User: The target is an acylphosphatase from unclassified Spirochaetota, possibly one domain of the protein: MARRLILHGRVQGVCCRQYCSTYARNMGLSGAATNLYDGTVEVLLDTDDGIAIERYISALESNPRRVQFYGMIESIDSVDYTGAVRGDYRF

The starting nanobody, numbered sequentially along its chain, is: DVQLQASGGGSVQAGGSLRLSCVASQNIDSFFSFGWYRQVPGSQRERVALITKDETDIAGSVEGRFTISRDNAKNSIYLQMNNLKPEDSAVYYCRALYKSIYWGQGTQVTVSS

In silico complex, binder last:
């Protein structure tokens, strides 16, 4: 059981995948981030822990640790994911 | 397509209590999670409380004073706020995580000394 997030906004070419990885590692979450051809970033979280997922999303939105990120996440889609957890930027 | 309507805000003296309600426009049995957030002008929204089917999580700044609950029969999520302090004054927003993230309109809470 994993969770698929799709990040919309100015999210490619702006250190977004590293940003996502930093928060995931800080929270002990495994997964991967991938730049998709439509300009979005896909984040797969290898967990079904609903509290952890909500805390992660909240951290990406508010950036409480002031991690360097040169873009802006404007919206996030979230769905269940049952496939392999793979991506360009593993964490 | 999911609409959330928050209510129950108001003015209260320090030490008082308020109960916020959030009503969803549809059945909430299959929603992933809900939360309450608050925002003071000029600041980012702060997570206050989260609830899933199995668990709750309360922010440390309000632990012991606030509780979150849900009533699936009424498609509703509640935030019980006890022993309110002036620093709890904010606009409170409910949020749902389902197929996407949905936000309700804010409800103002004002706590006076």

Advisor: All structures and binding effects discussed here are computed predictions, and none is a measurement.

User: What does I58Y do in the binder's CDR2?

Advisor: It is predicted to leave binding about the same. Neither Ile58 nor Tyr58 keeps steady contact with the target, so the ring has no evident partner. Binder Ile101 gains a backbone hydrogen bond with target Ile76, to no clear benefit. The starting design remains the parent sequence.

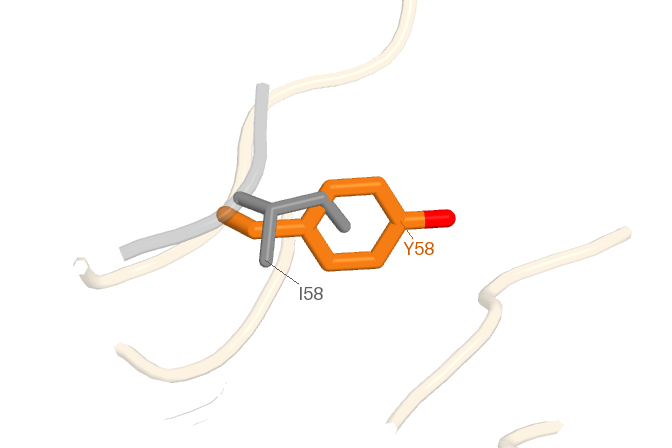
Close-up of I58Y, with the old side chain gray and the new one orange; target residues, blue in these views, are too distant to appear. These views use one predicted model apiece and draw its polar contacts as dashes; the text counts only contacts that most of the models share.

User: What about F32L together with S33A in CDR1?

Advisor: The pair is predicted to strengthen binding and becomes the parent sequence. Leu32 keeps the phenylalanine's contacts with target Arg3 and Gly50 but lets go of Ile53. Ala33 gives up the serine's hydrogen bond to target Glu54 and rests against Gly50, while binder Tyr37 now bonds to Glu54. CDR3 contacts shift too, and Lys99 loses its backbone bond with target Ser78. Smaller side chains may sit more easily against this helix, though neither substitution can be credited alone.

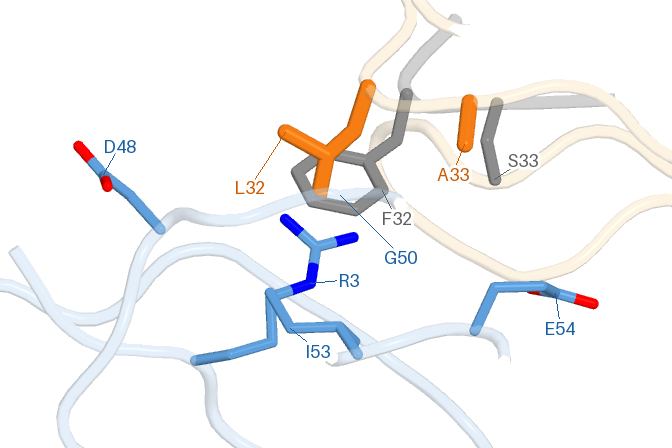
F32L and S33A beside target Arg3, Asp48, Gly50, Ile53 and Glu54.

User: How does L50H in CDR2 fare?

Advisor: Predicted affinity decreases sharply, so Leu50 stays. The leucine lies against target Ile51 and Glu54, whereas histidine hydrogen-bonds to Glu54 and loses Ile51. The new polar bond apparently cannot make up for losing hydrophobic contact with the isoleucine.

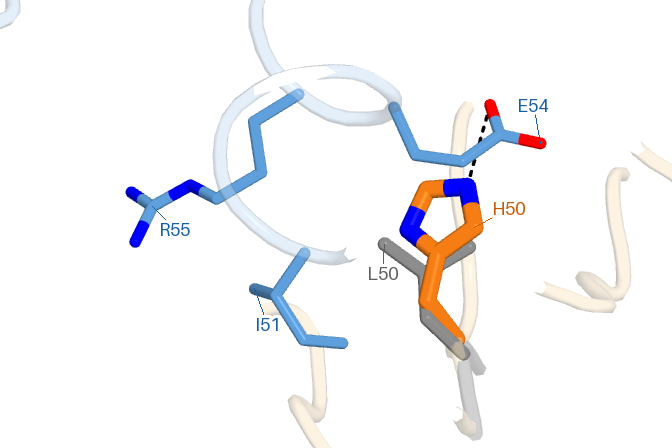
L50H with target Ile51, Glu54 and Arg55.

User: And L32T in CDR1?

Advisor: This substitution is predicted to be harmless, but without a gain it is not adopted. Threonine trades the leucine's contacts with target Arg3 and Gly50 for a hydrogen bond to Arg3. The two ways of meeting the arginine seem roughly equivalent.

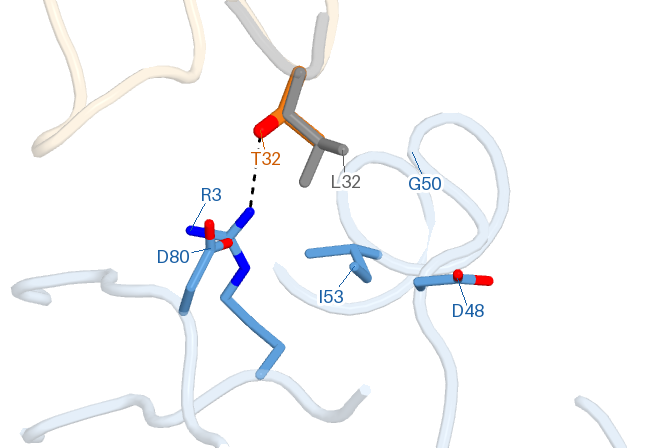
L32T near target Arg3, Asp48, Gly50, Ile53 and Asp80.

User: What happens with L32W at the same position?

Advisor: It is predicted to weaken binding greatly, and Leu32 is retained. The variant cannot be placed reliably on the target, so there are no new contacts to interpret. Since leucine and threonine both fit, the indole may be too bulky for the space by target Arg3 and Gly50.

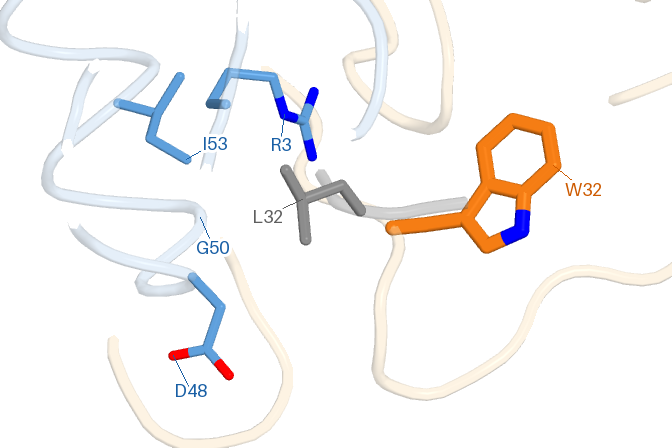
L32W among target Arg3, Asp48, Gly50 and Ile53.

User: What does D57W do in CDR2?

Advisor: Predicted affinity increases, and Trp57 joins the parent sequence. Asp57 touches target Ile51 and forms a salt bridge with Arg55. Tryptophan sacrifices the bridge but lies against both residues, and a broad aromatic face plausibly suits an isoleucine next to a long arginine side chain. Among other shifts, binder Arg47 gains a hydrogen bond to target Ser58, and binder Leu32 reaches Ile53.

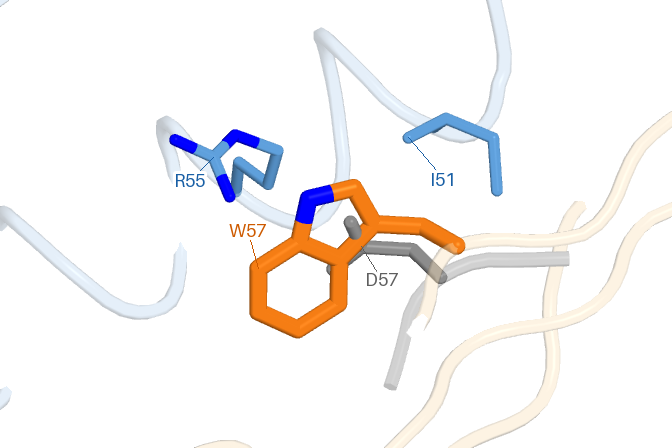
D57W with target Ile51 and Arg55.

User: And its neighbor, with T56A?

Advisor: The substitution is predicted to be very harmful and is dropped. Thr56 only grazes target Ile51, and alanine makes no lasting contact. So small a change in contacts does not explain the result, although the threonine might help shape CDR2.

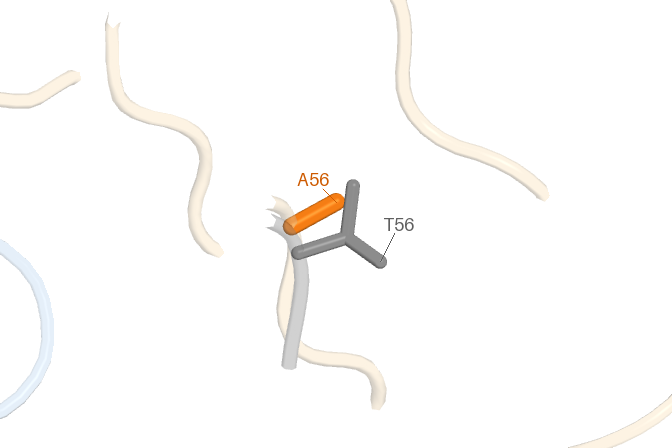
T56A, with no target residue near enough to be drawn.

User: The next round combines W57I in CDR2 with I101V in CDR3. What is the effect?

Advisor: Together they are predicted to weaken binding, so the parent sequence stands. Ile57 of the binder keeps target Ile51 but misses Arg55, and binder Arg47 loses its bond to Ser58. Ile101 nestles against target Ile57 and Ile76, while the shorter valine merely brushes them and Glu61. Both sites lose contact, and this round cannot apportion the cost.

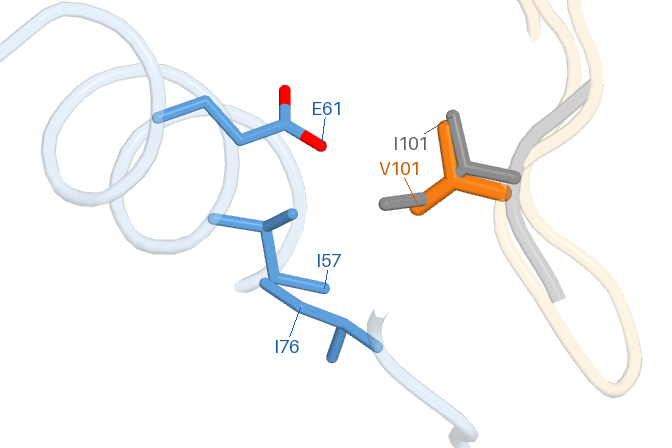
I101V beside target Ile57, Glu61 and Ile76.

User: What about E55K in CDR2?

Advisor: It is predicted to be helpful, and Lys55 is carried into the parent sequence. Glu55 puts a negative charge near target Asp49. Lysine forms a salt bridge with that aspartate and also lies along it and Ile51. Turning repulsion into attraction is the likely source of the gain.

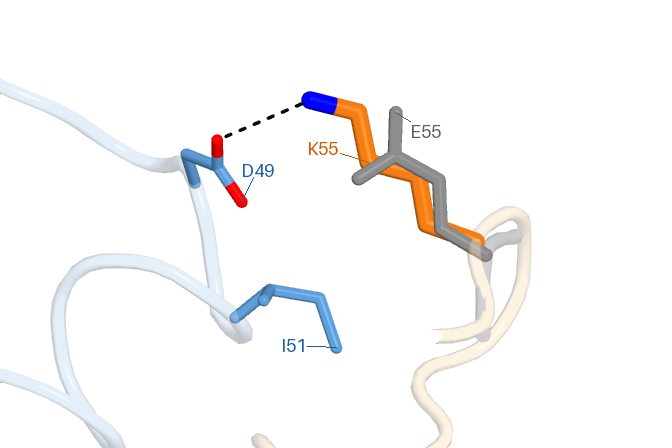
E55K with target Asp49 and Ile51.

User: How do T52S and W57D, both in CDR2, work together?

Advisor: Predicted affinity decreases, and neither is kept. Serine lacks the threonine's methyl group and loses target Gly50 while retaining Ile51. Asp57 restores the salt bridge with target Arg55 but gives up the ring's contact with that residue and Ile51. Binder Gln44 also loses its hydrogen bond to the backbone of target Ser62. The result fits the earlier preference for tryptophan, though the serine could contribute.

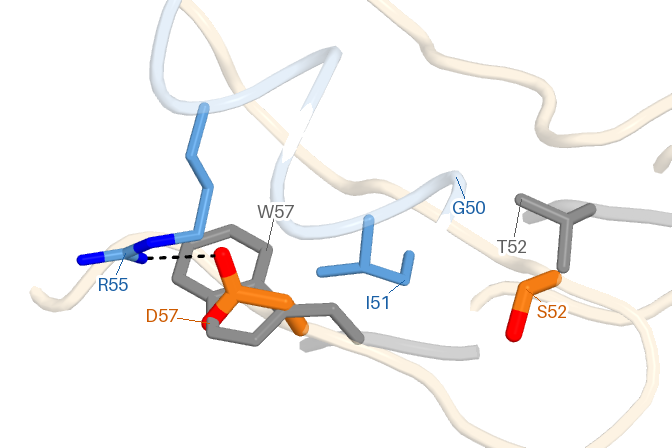
W57D and T52S near target Gly50, Ile51 and Arg55.

User: And if T52S is paired with K99N in CDR3?

Advisor: Predicted binding is essentially unchanged, as is the parent sequence. Ser52 again touches target Ile51 without Gly50. Asn99 makes the same backbone hydrogen bond with target Ser78 that Lys99 makes in the current parent, a bond needing no particular side chain. The serine's apparent tolerance here points to W57D as the main cost in the previous round.

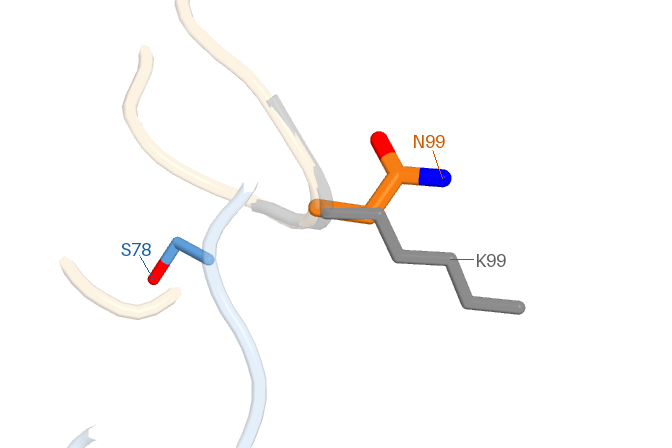
K99N next to target Ser78.

User: What comes of R95V with S100D in CDR3?

Advisor: A large decrease in predicted affinity rules this pair out, and no dependable bound arrangement emerges. In the parent sequence, Arg95 forms salt bridges with target Glu54 and Glu61, and Ser100 hydrogen-bonds to the backbone of Ile76. Removing a positive charge and adding a negative one probably suits this acidic patch poorly, but the two effects are not separated.

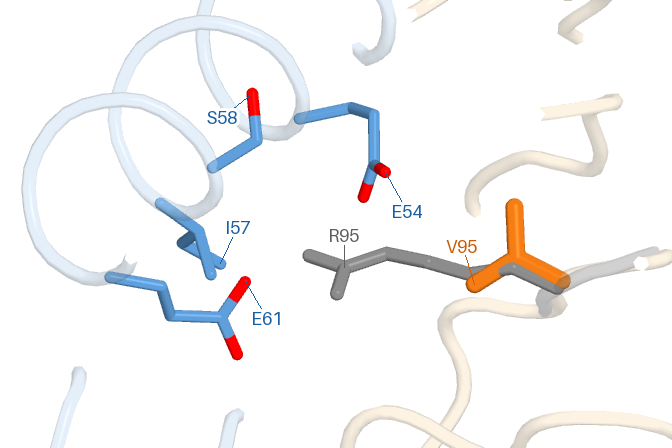
R95V, laid onto the earlier design's pose, with target Glu54, Ile57, Ser58 and Glu61.

User: What does I101V do by itself?

Advisor: Alone it is predicted to be harmless, with no advantage that would displace Ile101. Valine again makes only light contact with target Ile57, Glu61 and Ile76, yet a smaller hydrophobic group appears sufficient. This suggests that W57I accounts for most of the loss when the two are combined.

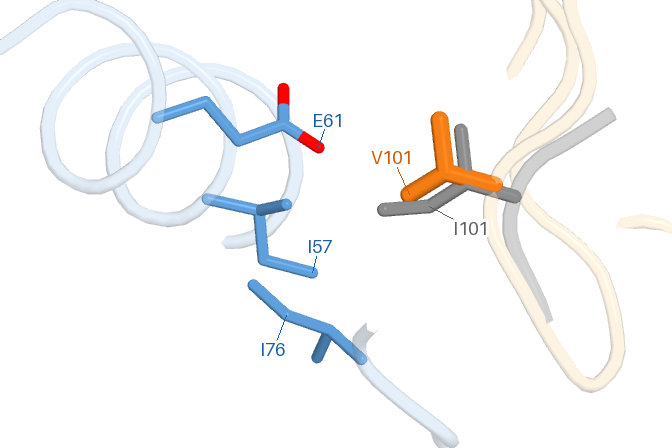
I101V alone, with target Ile57, Glu61 and Ile76.

User: And I101N?

Advisor: Asparagine is predicted to weaken binding severely, so Ile101 stays. The modelled complex is too uncertain to show new contacts. Given that valine is tolerated, polarity is a likelier problem than size, since an amide is a poor partner for target Ile57 and Ile76.

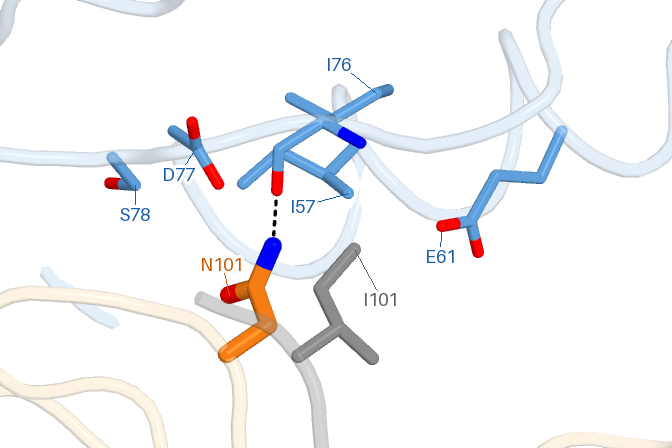
I101N near target Ile57, Glu61, Ile76, Asp77 and Ser78.

User: What about L32W in CDR1 combined with W57D in CDR2?

Advisor: The combination is predicted to be very harmful and is discarded. Trp32 keeps target Arg3 and Ile53 and reaches Met1 and Asp48, but leaves Gly50. Asp57 touches target Ile51 and bridges to Arg55, while binder Ile101 loses target Ile76 and binder Tyr37 and Arg47 lose Ser58. The bulky ring may disturb the wider fit, although both substitutions already appear in unfavorable variants.

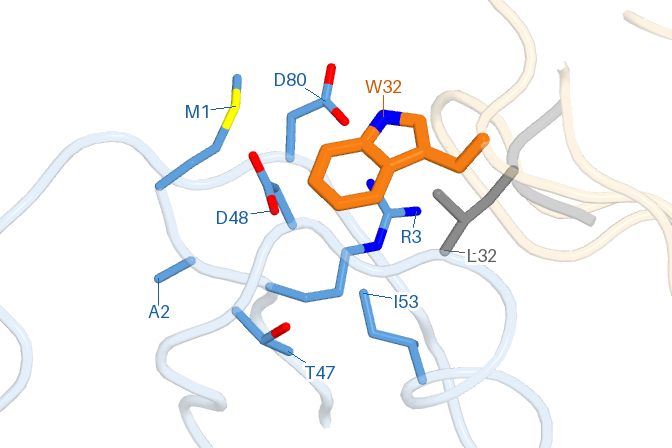
L32W among target Met1, Ala2, Arg3, Thr47, Asp48, Ile53 and Asp80.

User: How does A33N in CDR1 fare with K55A in CDR2?

Advisor: Predicted affinity falls steeply, leaving the parent sequence in place. No trustworthy placement is found for the variant. Ala55 cannot make the lysine's salt bridge with target Asp49, and asparagine may crowd the spot where Ala33 skims target Gly50 and Glu54. Either or both could be responsible.

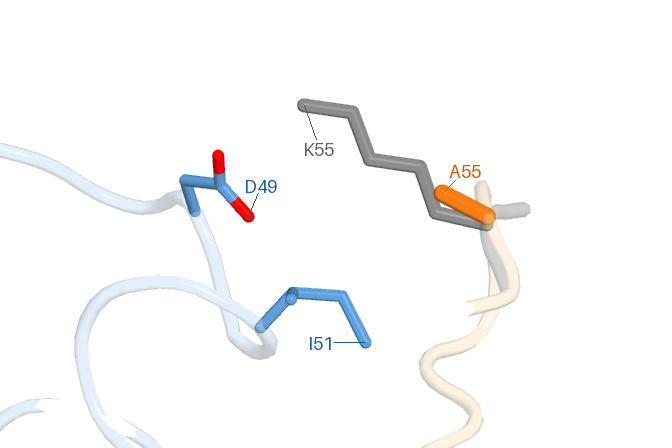
K55A, laid onto the earlier design's pose, with target Asp49 and Ile51.

User: And L32Y in CDR1 with L50F in CDR2?

Advisor: These are predicted to weaken binding greatly, and both leucines are retained. Tyr32 keeps target Arg3, touches Ser78 and hydrogen-bonds to Asp80, but abandons Gly50 and Ile53. Phe50 keeps target Glu54 and, like histidine earlier, loses Ile51. Both rings seem to fit the helix less well than leucine, though their separate costs are unknown.

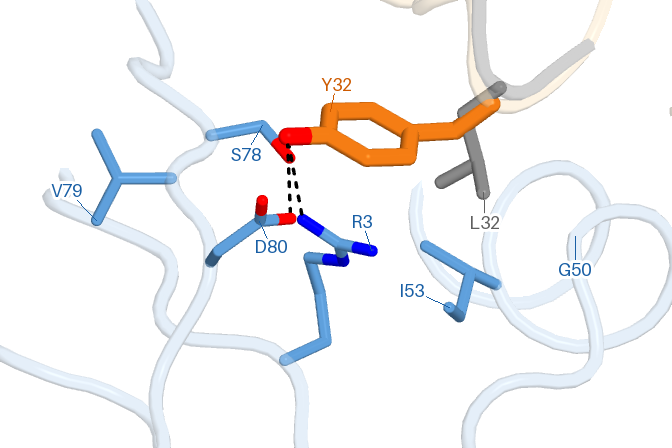
L32Y with target Arg3, Gly50, Ile53, Ser78, Val79 and Asp80.

User: Which design is best overall?

Advisor: The one carrying F32L, S33A, E55K and D57W, which is predicted to bind far more strongly than the starting nanobody: DVQLQASGGGSVQAGGSLRLSCVASQNIDSFLAFGWYRQVPGSQRERVALITKDKTWIAGSVEGRFTISRDNAKNSIYLQMNNLKPEDSAVYYCRALYKSIYWGQGTQVTVSS

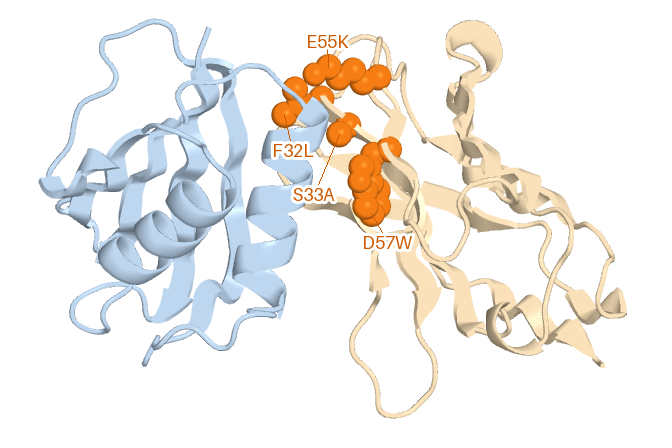
The whole final complex, with the target pale blue, the binder pale orange and side chains that differ from the start as orange spheres.

User: What does this target want from a binder?

Advisor: The predictions favor nonpolar cover for the target helix running from Gly50 to Ser62, with matching charges around it. Binder Leu50, Thr52 and Trp57 gather around target Ile51, with the tryptophan also covering Arg55. Binder Lys55 supplies a positive charge for target Asp49, and Arg95 does so for Glu54 and Glu61. From the framework, Tyr37, Gln44 and Arg47 hydrogen-bond to target Glu54, Ser62 and Ser58, respectively.

In CDR3, Leu97 lies against target Glu54 and Ile57, while Lys99 and Ser100 bond to the target's backbone at Ser78 and Ile76. Binder position 101 favors a hydrophobic side chain, either isoleucine or valine. In CDR1, modest sizes do well, with leucine or threonine at 32 and alanine at 33. Thr56 is worth keeping despite its slight contact.

The predictions argue against tryptophan at binder position 32, histidine at 50, a negative charge at 55, alanine at 56 and asparagine at 101. With less certainty, because they come only in pairs, they also discourage tyrosine at 32, phenylalanine at 50 and loss of the positive charge at 95. Here, a new hydrogen bond or salt bridge tends not to pay when it costs close nonpolar contact around target Ile51 and Arg55.